Q: A tyrosine sits on a helix of this target, a replication protein from Rhodobacterales, facing a 77-residue minibinder.

The target is: MSRKRRMFDIDLPAMEDIPVGKVPDKVLEKRRGPMAAAISENAEALKDQQSTEDAIRVENDRLAHELVRLRSEGLVTEHIDLKKVVSEKLTRDRKPGPDPELDELKASIQDIGLSNPIRVERRADGRFDLIQGMRRLSAYRALLEETGDSGYAQIPAGISDAANLDDSYRRMVDENLIRKDISFAEMGALARAYAEDPANDCQDVDKAVTVLFKSASYTKRSYIRAFASLLMMLDKVLEHPNEIPRNVGVDLKRKLDGEPGLIRQLSTALLKEPDRDSAQELAILRSFLTREAEGDAKPRAQSAEKPRRAKTTFQVPGRAGIAKCSASSGRMEVRYNLDFTRVDRAKLEQAIATLIDDLREEEDITHG

The starting binder is: MTVREEIRMLKTEFAEEYDWVDEFQFESRRALRAMREKGFTPKLVDAVREFFDKEDARGQARIAELRRRLAAARARL

Modelled complex:
């Protein structure tokens, strides 16, 4: 452990630090100066009006929505000449031949147009290197050749700065946190690998979590840090770390911090079962959560396991498909075909607040 | 929802997901190559590659599901 990094062990709400660090200046420079100052001053001014917290949330919702809109348009959308787009080896690396998925894309473009612009980098010679949109580019080229329609001679494109090698993989990792069920153990392991790499000049796993998972919530990063620590304590003994539930991993890390002697005992117990599946491993881990004395702990029959939480699942039709919902005590989950990371954050916060308030009113009526 | 409306919806979802997966595969290869050129250790490169491989597999599975649904809807037309 680094001696200079002890300060990151403190979990205080006042530690929500507005990043002052380096970001690509081109995009964020335009937004950073005026917006940051306005937010700071407005927060102070609105303290005088207690009912204006909703006004701040609405303004933040608008700003976040505008950001999502600008990103979906590629920041600066231009129509560029197809002949100026360089897509070199990727076209040849995609083995030519029948491609029914390309045919579907061409048909879609003719029917409803191009939904998202391609992304390119400007070259010094005035041409553009393709970054993203190979299939969309291929579809436009094919449509131009097949139809002769000059409407396909230019393609909508977002033009970006030269690729930043240090940011590309970190950005891709961060952007995919919400779309998939990536385990906390996987994220913790990645943070450890990042911190251990000499090229990163980072030997603090807590900093690595901040760098890699910038868009994750404060709470989510705290859980990732707990799992990174847990994986370090149980170095290479776990066979199914990706199957460890969040609460088990966090509670186990806390238990082992308080009773370091259990680390060796747990490691020994795990190694006694070399062919264990994930259910057997999880059972061993859970047994150490409830082990409080060195003697055998009594079964918890008197506390009578609280019943498994009653869980209700249901479906809600939406415009983009069906939302699969689950509800249990203190928890609700909505699964929907929508990238919630690209939704206006202020709008999402307002929708959730309204939902909670409506449900609380219905519960109050039931108690009357 | 009519069968024709379902087909149009599925065509749109398919095109968006197909394009996203194709871009992700390209971006993944480019990002991993850049990491190796910068001199990152195989441990870090492999960890990132595993992240990318899982995203690719999930996208491929969704494409296959959308193709199946589209074929089934067309058969009812």
């Amino acid at each position: 452990m680094s001696r200079k990094r002890r300060m990151f062990d403190i979990d205080l709400p006042a530690m929500e630090d507005i990043p002052v660090g380096k970001v690509p200046d081109k995009v964020l420079e335009k937004r950073r100066g005026p917006m940051a100052a306005a937010i700071s001053e407005n927060a102070e001014a609105l303290k005088d009006q207690q009912s204006t917290e909703d006004a701040i949330r609405v303004e933040n919702d608008r700003l976040a929505h505008e950001l999502v809109r600008l990103r979906s348009e590629g920041l600066v959308t231009e129509h560029i000449d197809l002949k100026k787009v360089v897509s070199e080896k990727l076209t040849r690396d995609r083995k030519p031949g029948p491609d029914p998925e390309l045919d579907e894309l061409k048909a879609s473009i003719q029917d409803i147009g191009l939904s998202n612009p391609i992304r390119v980098e400007r070259r010094a010679d005035g041409r553009f290197d393709l970054i993203q949109g190979m299939r969309r580019l291929s579809a436009y080229r094919a449509l131009l050749e097949e139809t002769g329609d000059s409407g396909y001679a230019q393609i909508p494109a977002g033009i970006s700065d030269a690729a930043n090698l240090d940011d590309s993989y970190r950005r891709m990792v961060d952007e995919n946190l919400i779309r998939k069920d990536i385990s906390f153990a996987e994220m913790g392991a990645l943070a450890r690998a990042y911190a251990e790499d000499p090229a990163n000049d980072c030997q603090d796993v807590d900093k690595a979590v901040t760098v890699l998972f910038k868009s994750a919530s404060y709470t989510k990063r705290s859980y990732i840090r707990a799992f990174a620590s847990l994986l370090m304590m149980l170095d290479k003994v776990l066979e199914h770390p990706n199957e460890i539930p969040r609460n088990v991993g966090v509670d186990l890390k806390r238990k082992l911090d308080g009773e370091p002697g259990l680390i060796r005992q747990l490691s020994t117990a795990l190694l006694k079962e070399p062919d264990r599946d994930s259910a057997q491993e999880l059972a061993i881990l859970r047994s150490f959560l409830t082990r409080e004395a060195e003697g055998d702990a009594k079964p918890r029959a008197q506390s009578a396991e609280k019943p498994r939480r009653a869980k209700t699942t249901f479906q809600v039709p939406g415009r983009a498909g069906i939302a699969k919902c689950s509800a249990s005590s203190g928890r609700m989950e909505v699964r929907y075909n929508l990238d919630f990371t690209r939704v206006d954050r202020a709008k999402l916060e307002q929708a959730i607040a309204t939902l909670i308030d409506d449900l609380r009113e219905e519960e109050d009526i039931t108690h009357g | 929802m009519t069968v024709r409306e379902e087909i149009r919806m599925l065509k749109t979802e398919f095109a968006e997901e197909y394009d996203w997966v194709d871009e992700f595969q390209f971006e993944s290869r480019r990002a991993l190559r850049a990491m190796r050129e910068k001199g990152f250790t195989p441990k870090l490169v492999d960890a990132v590659r595993e992240f990318f491989d899982k995203e690719d597999a999930r996208g491929q599975a969704r494409i296959a599901e959308l193709r199946r649904r589209l074929a089934a809807a067309r058969a009812r037309l």

How do they meet?

A: The binder's two helices and their connecting loop gather around that tyrosine, target Y169, while salt bridges extend the interface. Every structure and binding effect here is computed, and none is measured. Each step mutates the working design, meaning the best binder so far, and is compared with it.

Q: What does E55→I do in helix 2?

A: Binder E55 rests against target N176. With isoleucine, the variant ranks far higher and becomes the working design. I55 touches target N176 and R179, and the binder shifts, giving up some helix 1 contacts. A nonpolar side chain may suit the carbon portions of these residues better than a charge that needs water.

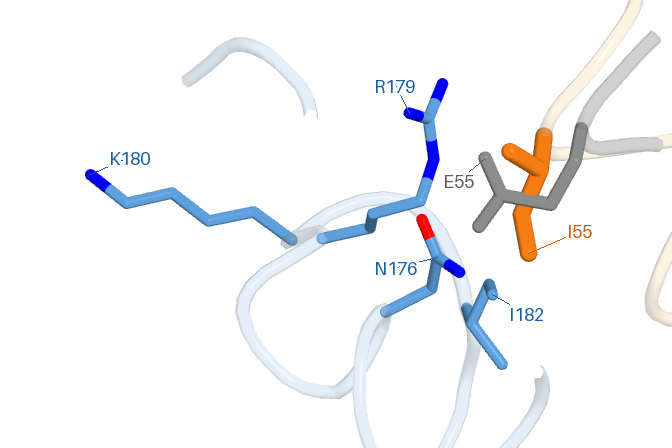
Binder E55→I beside target N176 and R179, with the old side chain gray, the new one orange and target residues blue. In every panel, a dashed line is a polar contact in that particular model; only those that persist from model to model count as bonds in the text.

Q: And L44→I, on the same helix?

A: Binder L44 nestles against target A193, Y194 and D197. This variant is expected to be a far weaker binder, so leucine stays. No reliable bound arrangement emerges. Isoleucine is the same size but branches next to the backbone, which suggests that shape matters here.

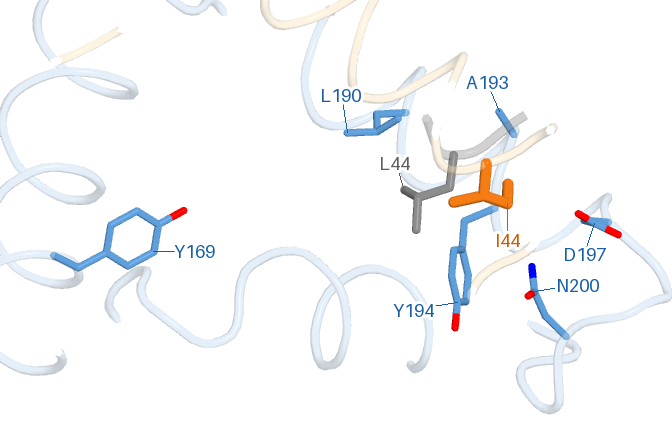
Binder L44→I near target A193, Y194 and D197.

Q: What about E27→A with F51→D?

A: Binder E27 forms a salt bridge with target R171 and touches M172, while binder F51 lies against target V173 and I182. The pair ranks far lower and is dropped. Its placement is too uncertain to read contacts from. Putting a charge on a hydrophobic surface is plausibly costly, but neither mutation is isolated.

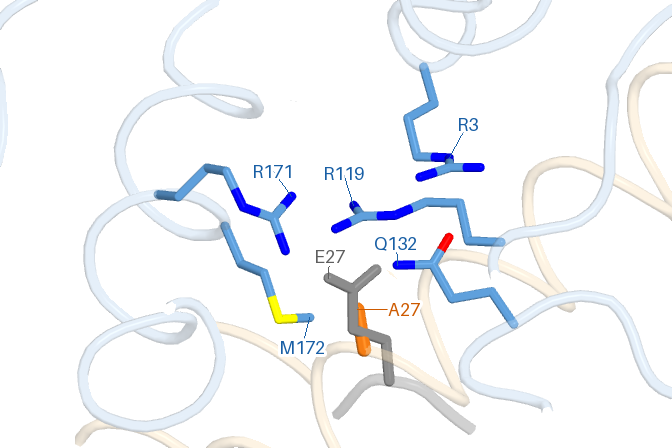
Binder E27→A, laid onto the earlier design's pose, near target R171 and M172.

Q: How do V48→F and K54→G fare together?

A: Binder V48 touches only target Y169. Binder K54 pairs with target E186 and hydrogen-bonds to the backbone of D181. The result ranks higher, and both mutations carry forward. In a shifted pose, F48 reaches target Y169, V173, L190, Y194 and L212, while G54 only grazes E186. The ring probably fills a hydrophobic pocket that valine cannot, though the glycine may contribute too.

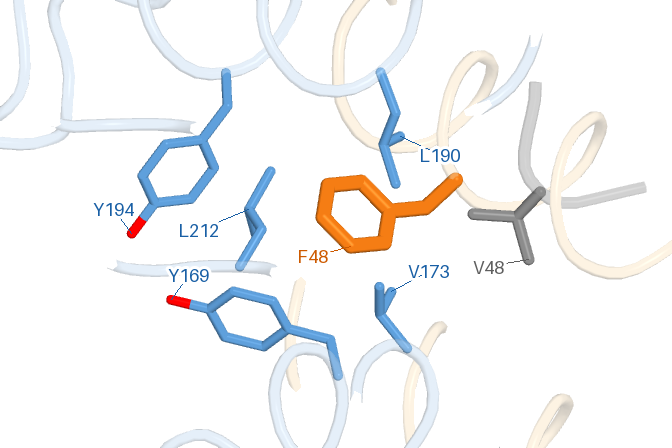
Binder V48→F among target Y169, V173, L190, Y194 and L212.

Q: Over in helix 1, what follows from D22→S?

A: Binder D22 has a salt bridge to target R92, touches Q132 and hydrogen-bonds to the backbone of G133 and M134. Serine ranks about the same and is not adopted. It bonds to the backbone of target I131 instead, and binder Y18 gains contacts, which may offset the losses.

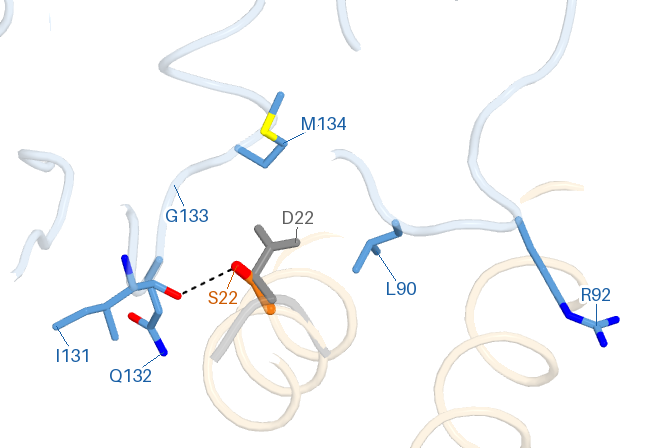
Binder D22→S near target R92, I131, G133 and M134.

Q: What happens with F26→R?

A: Binder F26 lies across target E121, D129 and I131. The ranking hardly moves, so F26 remains. Arginine contacts target L130 as the binder repositions, suggesting that the ring is dispensable.

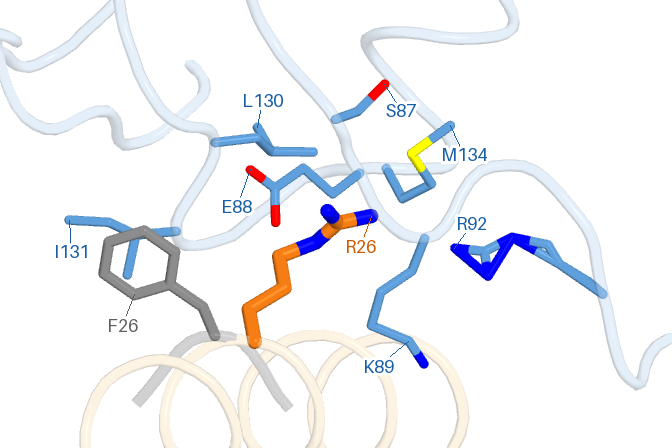
Binder F26→R near target L130 and I131.

Q: And an arginine nearby, S28→R?

A: Binder S28 only brushes target M172. This step comes out about level and is left aside. R28 makes the same glancing contact, so the position probably contributes little.

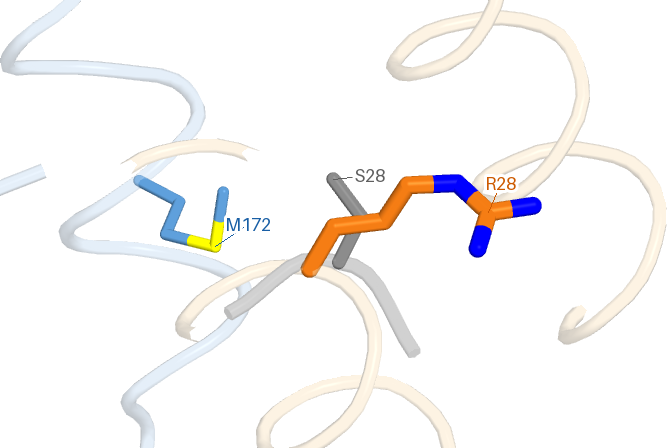
Binder S28→R beside target M172.

Q: What of D19→S combined with F48→L?

A: Binder D19 forms a salt bridge with target R136 and meets Q132, partly through a backbone hydrogen bond. Binder F48 occupies the pocket beside target Y169. A far weaker binder is expected, and the working design stands. S19 has no lasting contact, and L48 keeps target Y169 and L190 but misses V173, Y194 and L212. The emptier pocket, the lost polar contacts or both could be responsible.

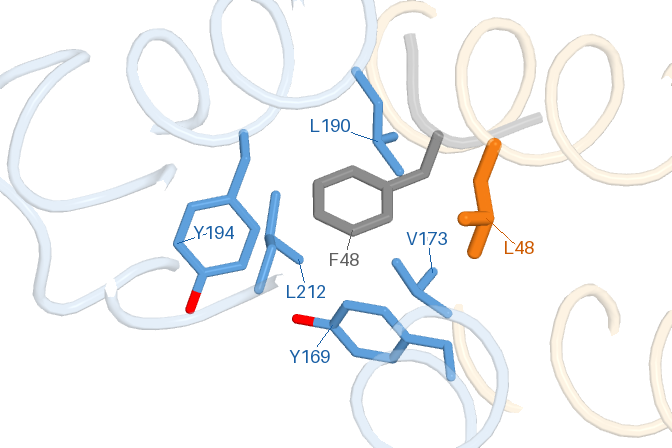
Binder F48→L among target Y169, V173, L190, Y194 and L212.

Q: How does F26→L compare?

A: It removes the binder's ring from target E121, D129 and I131. The rank is essentially unchanged, and the mutation is not kept. L26 settles against target L130 and M134, apparently an even trade.

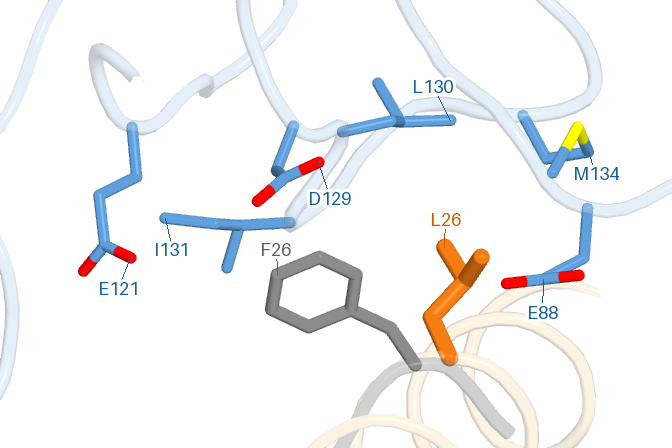
Binder F26→L near target E121, D129, L130, I131 and M134.

Q: And F26→M?

A: The same contacts with target E121, D129 and I131 are at stake. Methionine also ranks about level, leaving F26 in place. It touches target L130 and I131. Since aromatic, aliphatic and charged side chains fare alike, this spot seems to demand no exact fit.

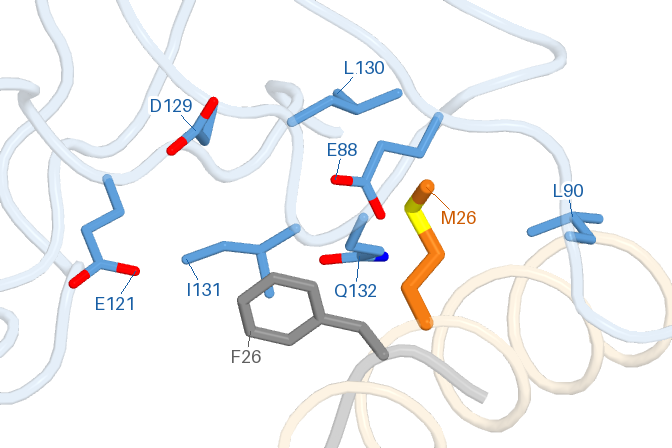
Binder F26→M near target E121, D129, L130 and I131.

Q: What comes of W20→Y with M35→L?

A: Binder W20 leans on target R179, and binder M35 on target Y169. Together the mutations make no clear difference to the rank, and neither is retained. Y20 hydrogen-bonds to target N176, while L35 still meets Y169, so each may be an adequate substitute.

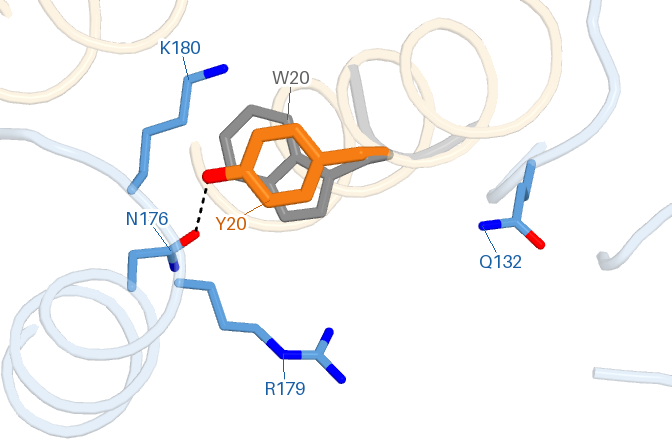
Binder W20→Y near target N176 and R179.

Q: What about W20→F alone?

A: Again the binder's tryptophan starts against target R179. The variant ranks alongside the working design, which keeps W20. F20 touches target N176 and R179, so a smaller ring appears sufficient.

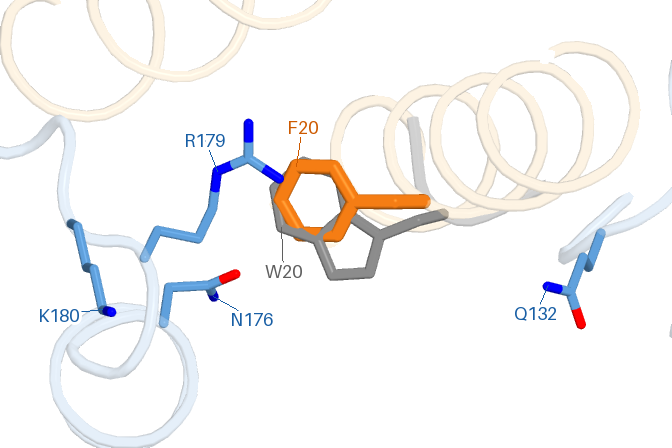
Binder W20→F near target N176 and R179.

Q: Where does F14→L land?

A: Binder F14, in helix 1, contacts target E101 and R135. The leucine version is expected to be a stronger binder and becomes the working design. L14 keeps only E101. Elsewhere, binder D22, E23 and R29 gain contacts with target M134, Q132 and E88 respectively, while binder E17 and R67 lose salt bridges. The smaller side chain may let the helix settle, but the contacts do not clearly explain the gain.

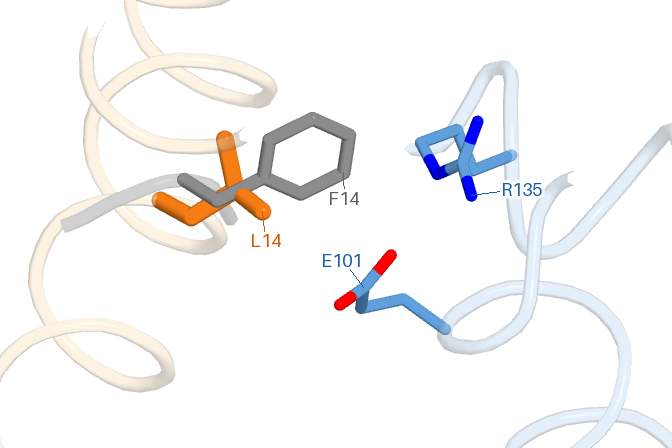
Binder F14→L beside target E101 and R135.

Q: What does E17→T change?

A: Binder E17 now has no consistent partner on the target. The rank stays about where it is, and glutamate is kept. T17 finds no partner either, which probably explains the indifference.

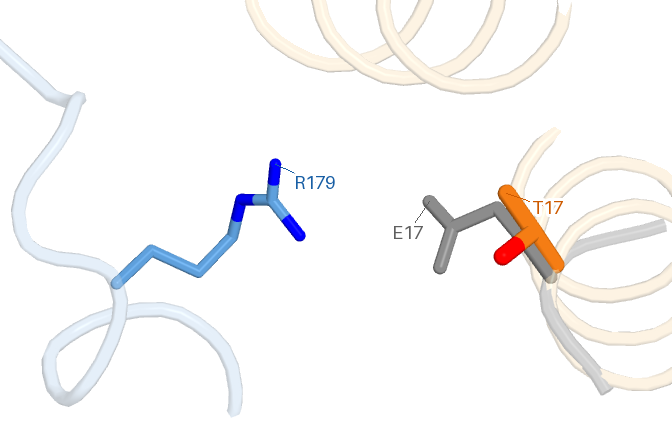
Binder E17→T near target R179.

Q: How about D22→R together with F48→I?

A: Binder D22 touches target Q132 and M134 and bonds to the backbone of G133 and M134, while binder F48 fills its pocket. This combination ranks far lower and is discarded. The binder moves, with R22 touching target M134 and bonding to the backbone of S87. I48 reaches only target Y169 and L190. That echoes L48 and hints at an underfilled pocket, although the charge reversal could also matter.

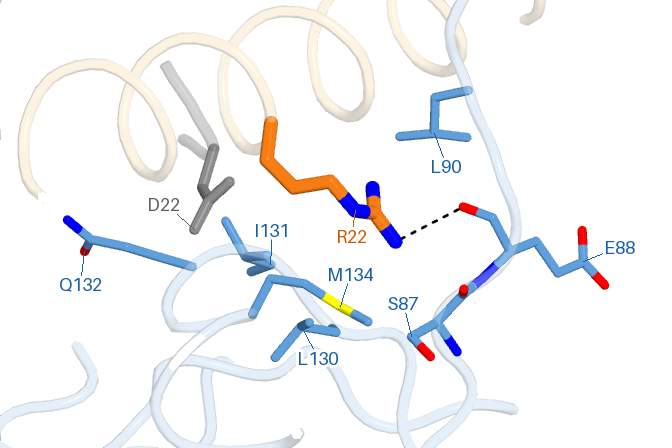
Binder D22→R near target S87, Q132 and M134.

Q: And in the loop, F40→G?

A: Binder F40 sits against target Y169 and A199. Glycine ranks much the same and is not carried forward. It holds no stable contact, and binder T41 loses its backbone hydrogen bond to target D197. The contacts do not explain why this costs so little.

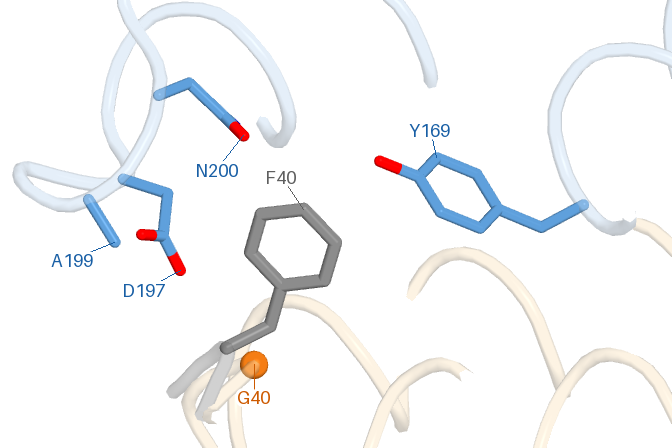
Binder F40→G near target Y169, D197 and A199.

Q: Which design ranks highest overall?

A: The one carrying F14→L, V48→F, K54→G and E55→I, which is expected to be a far stronger binder than the start.

Its sequence is: MTVREEIRMLKTELAEEYDWVDEFQFESRRALRAMREKGFTPKLVDAFREFFDGIDARGQARIAELRRRLAAARARL

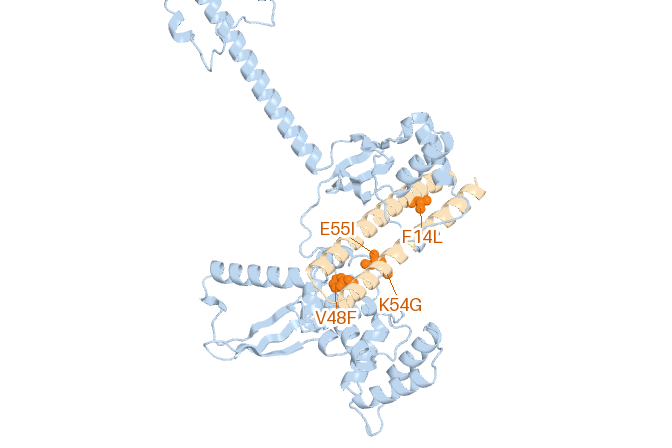
The final complex, with the target pale blue, the binder pale orange and side chains that differ from the start as orange spheres.

Q: So what does this target want from a binder?

A: The predictions favor a well-fitted hydrophobic face on binder helix 2. That means leucine at 44 against target A193 and Y194, phenylalanine at 48 in the pocket beside target Y169, and phenylalanine at 51 over target V173 and I182. At binder position 55 they prefer isoleucine, which ends up against target I182, to glutamate. The case for 48 and 51 rests on paired mutations.

On binder helix 1 they favor leucine over phenylalanine at 14, with D19, D22 and E23 supplying polar contacts around target Q132, though serine serves about as well at 22. Binder positions 17, 20, 26, 28, 35 and 40 tolerate the substitutions tried. The predictions argue against isoleucine at 44 and, less certainly, against a charge at 51 or a smaller aliphatic side chain at 48. E27→A, D19→S and D22→R also warrant caution, since each appears only in a pair that ranks far lower.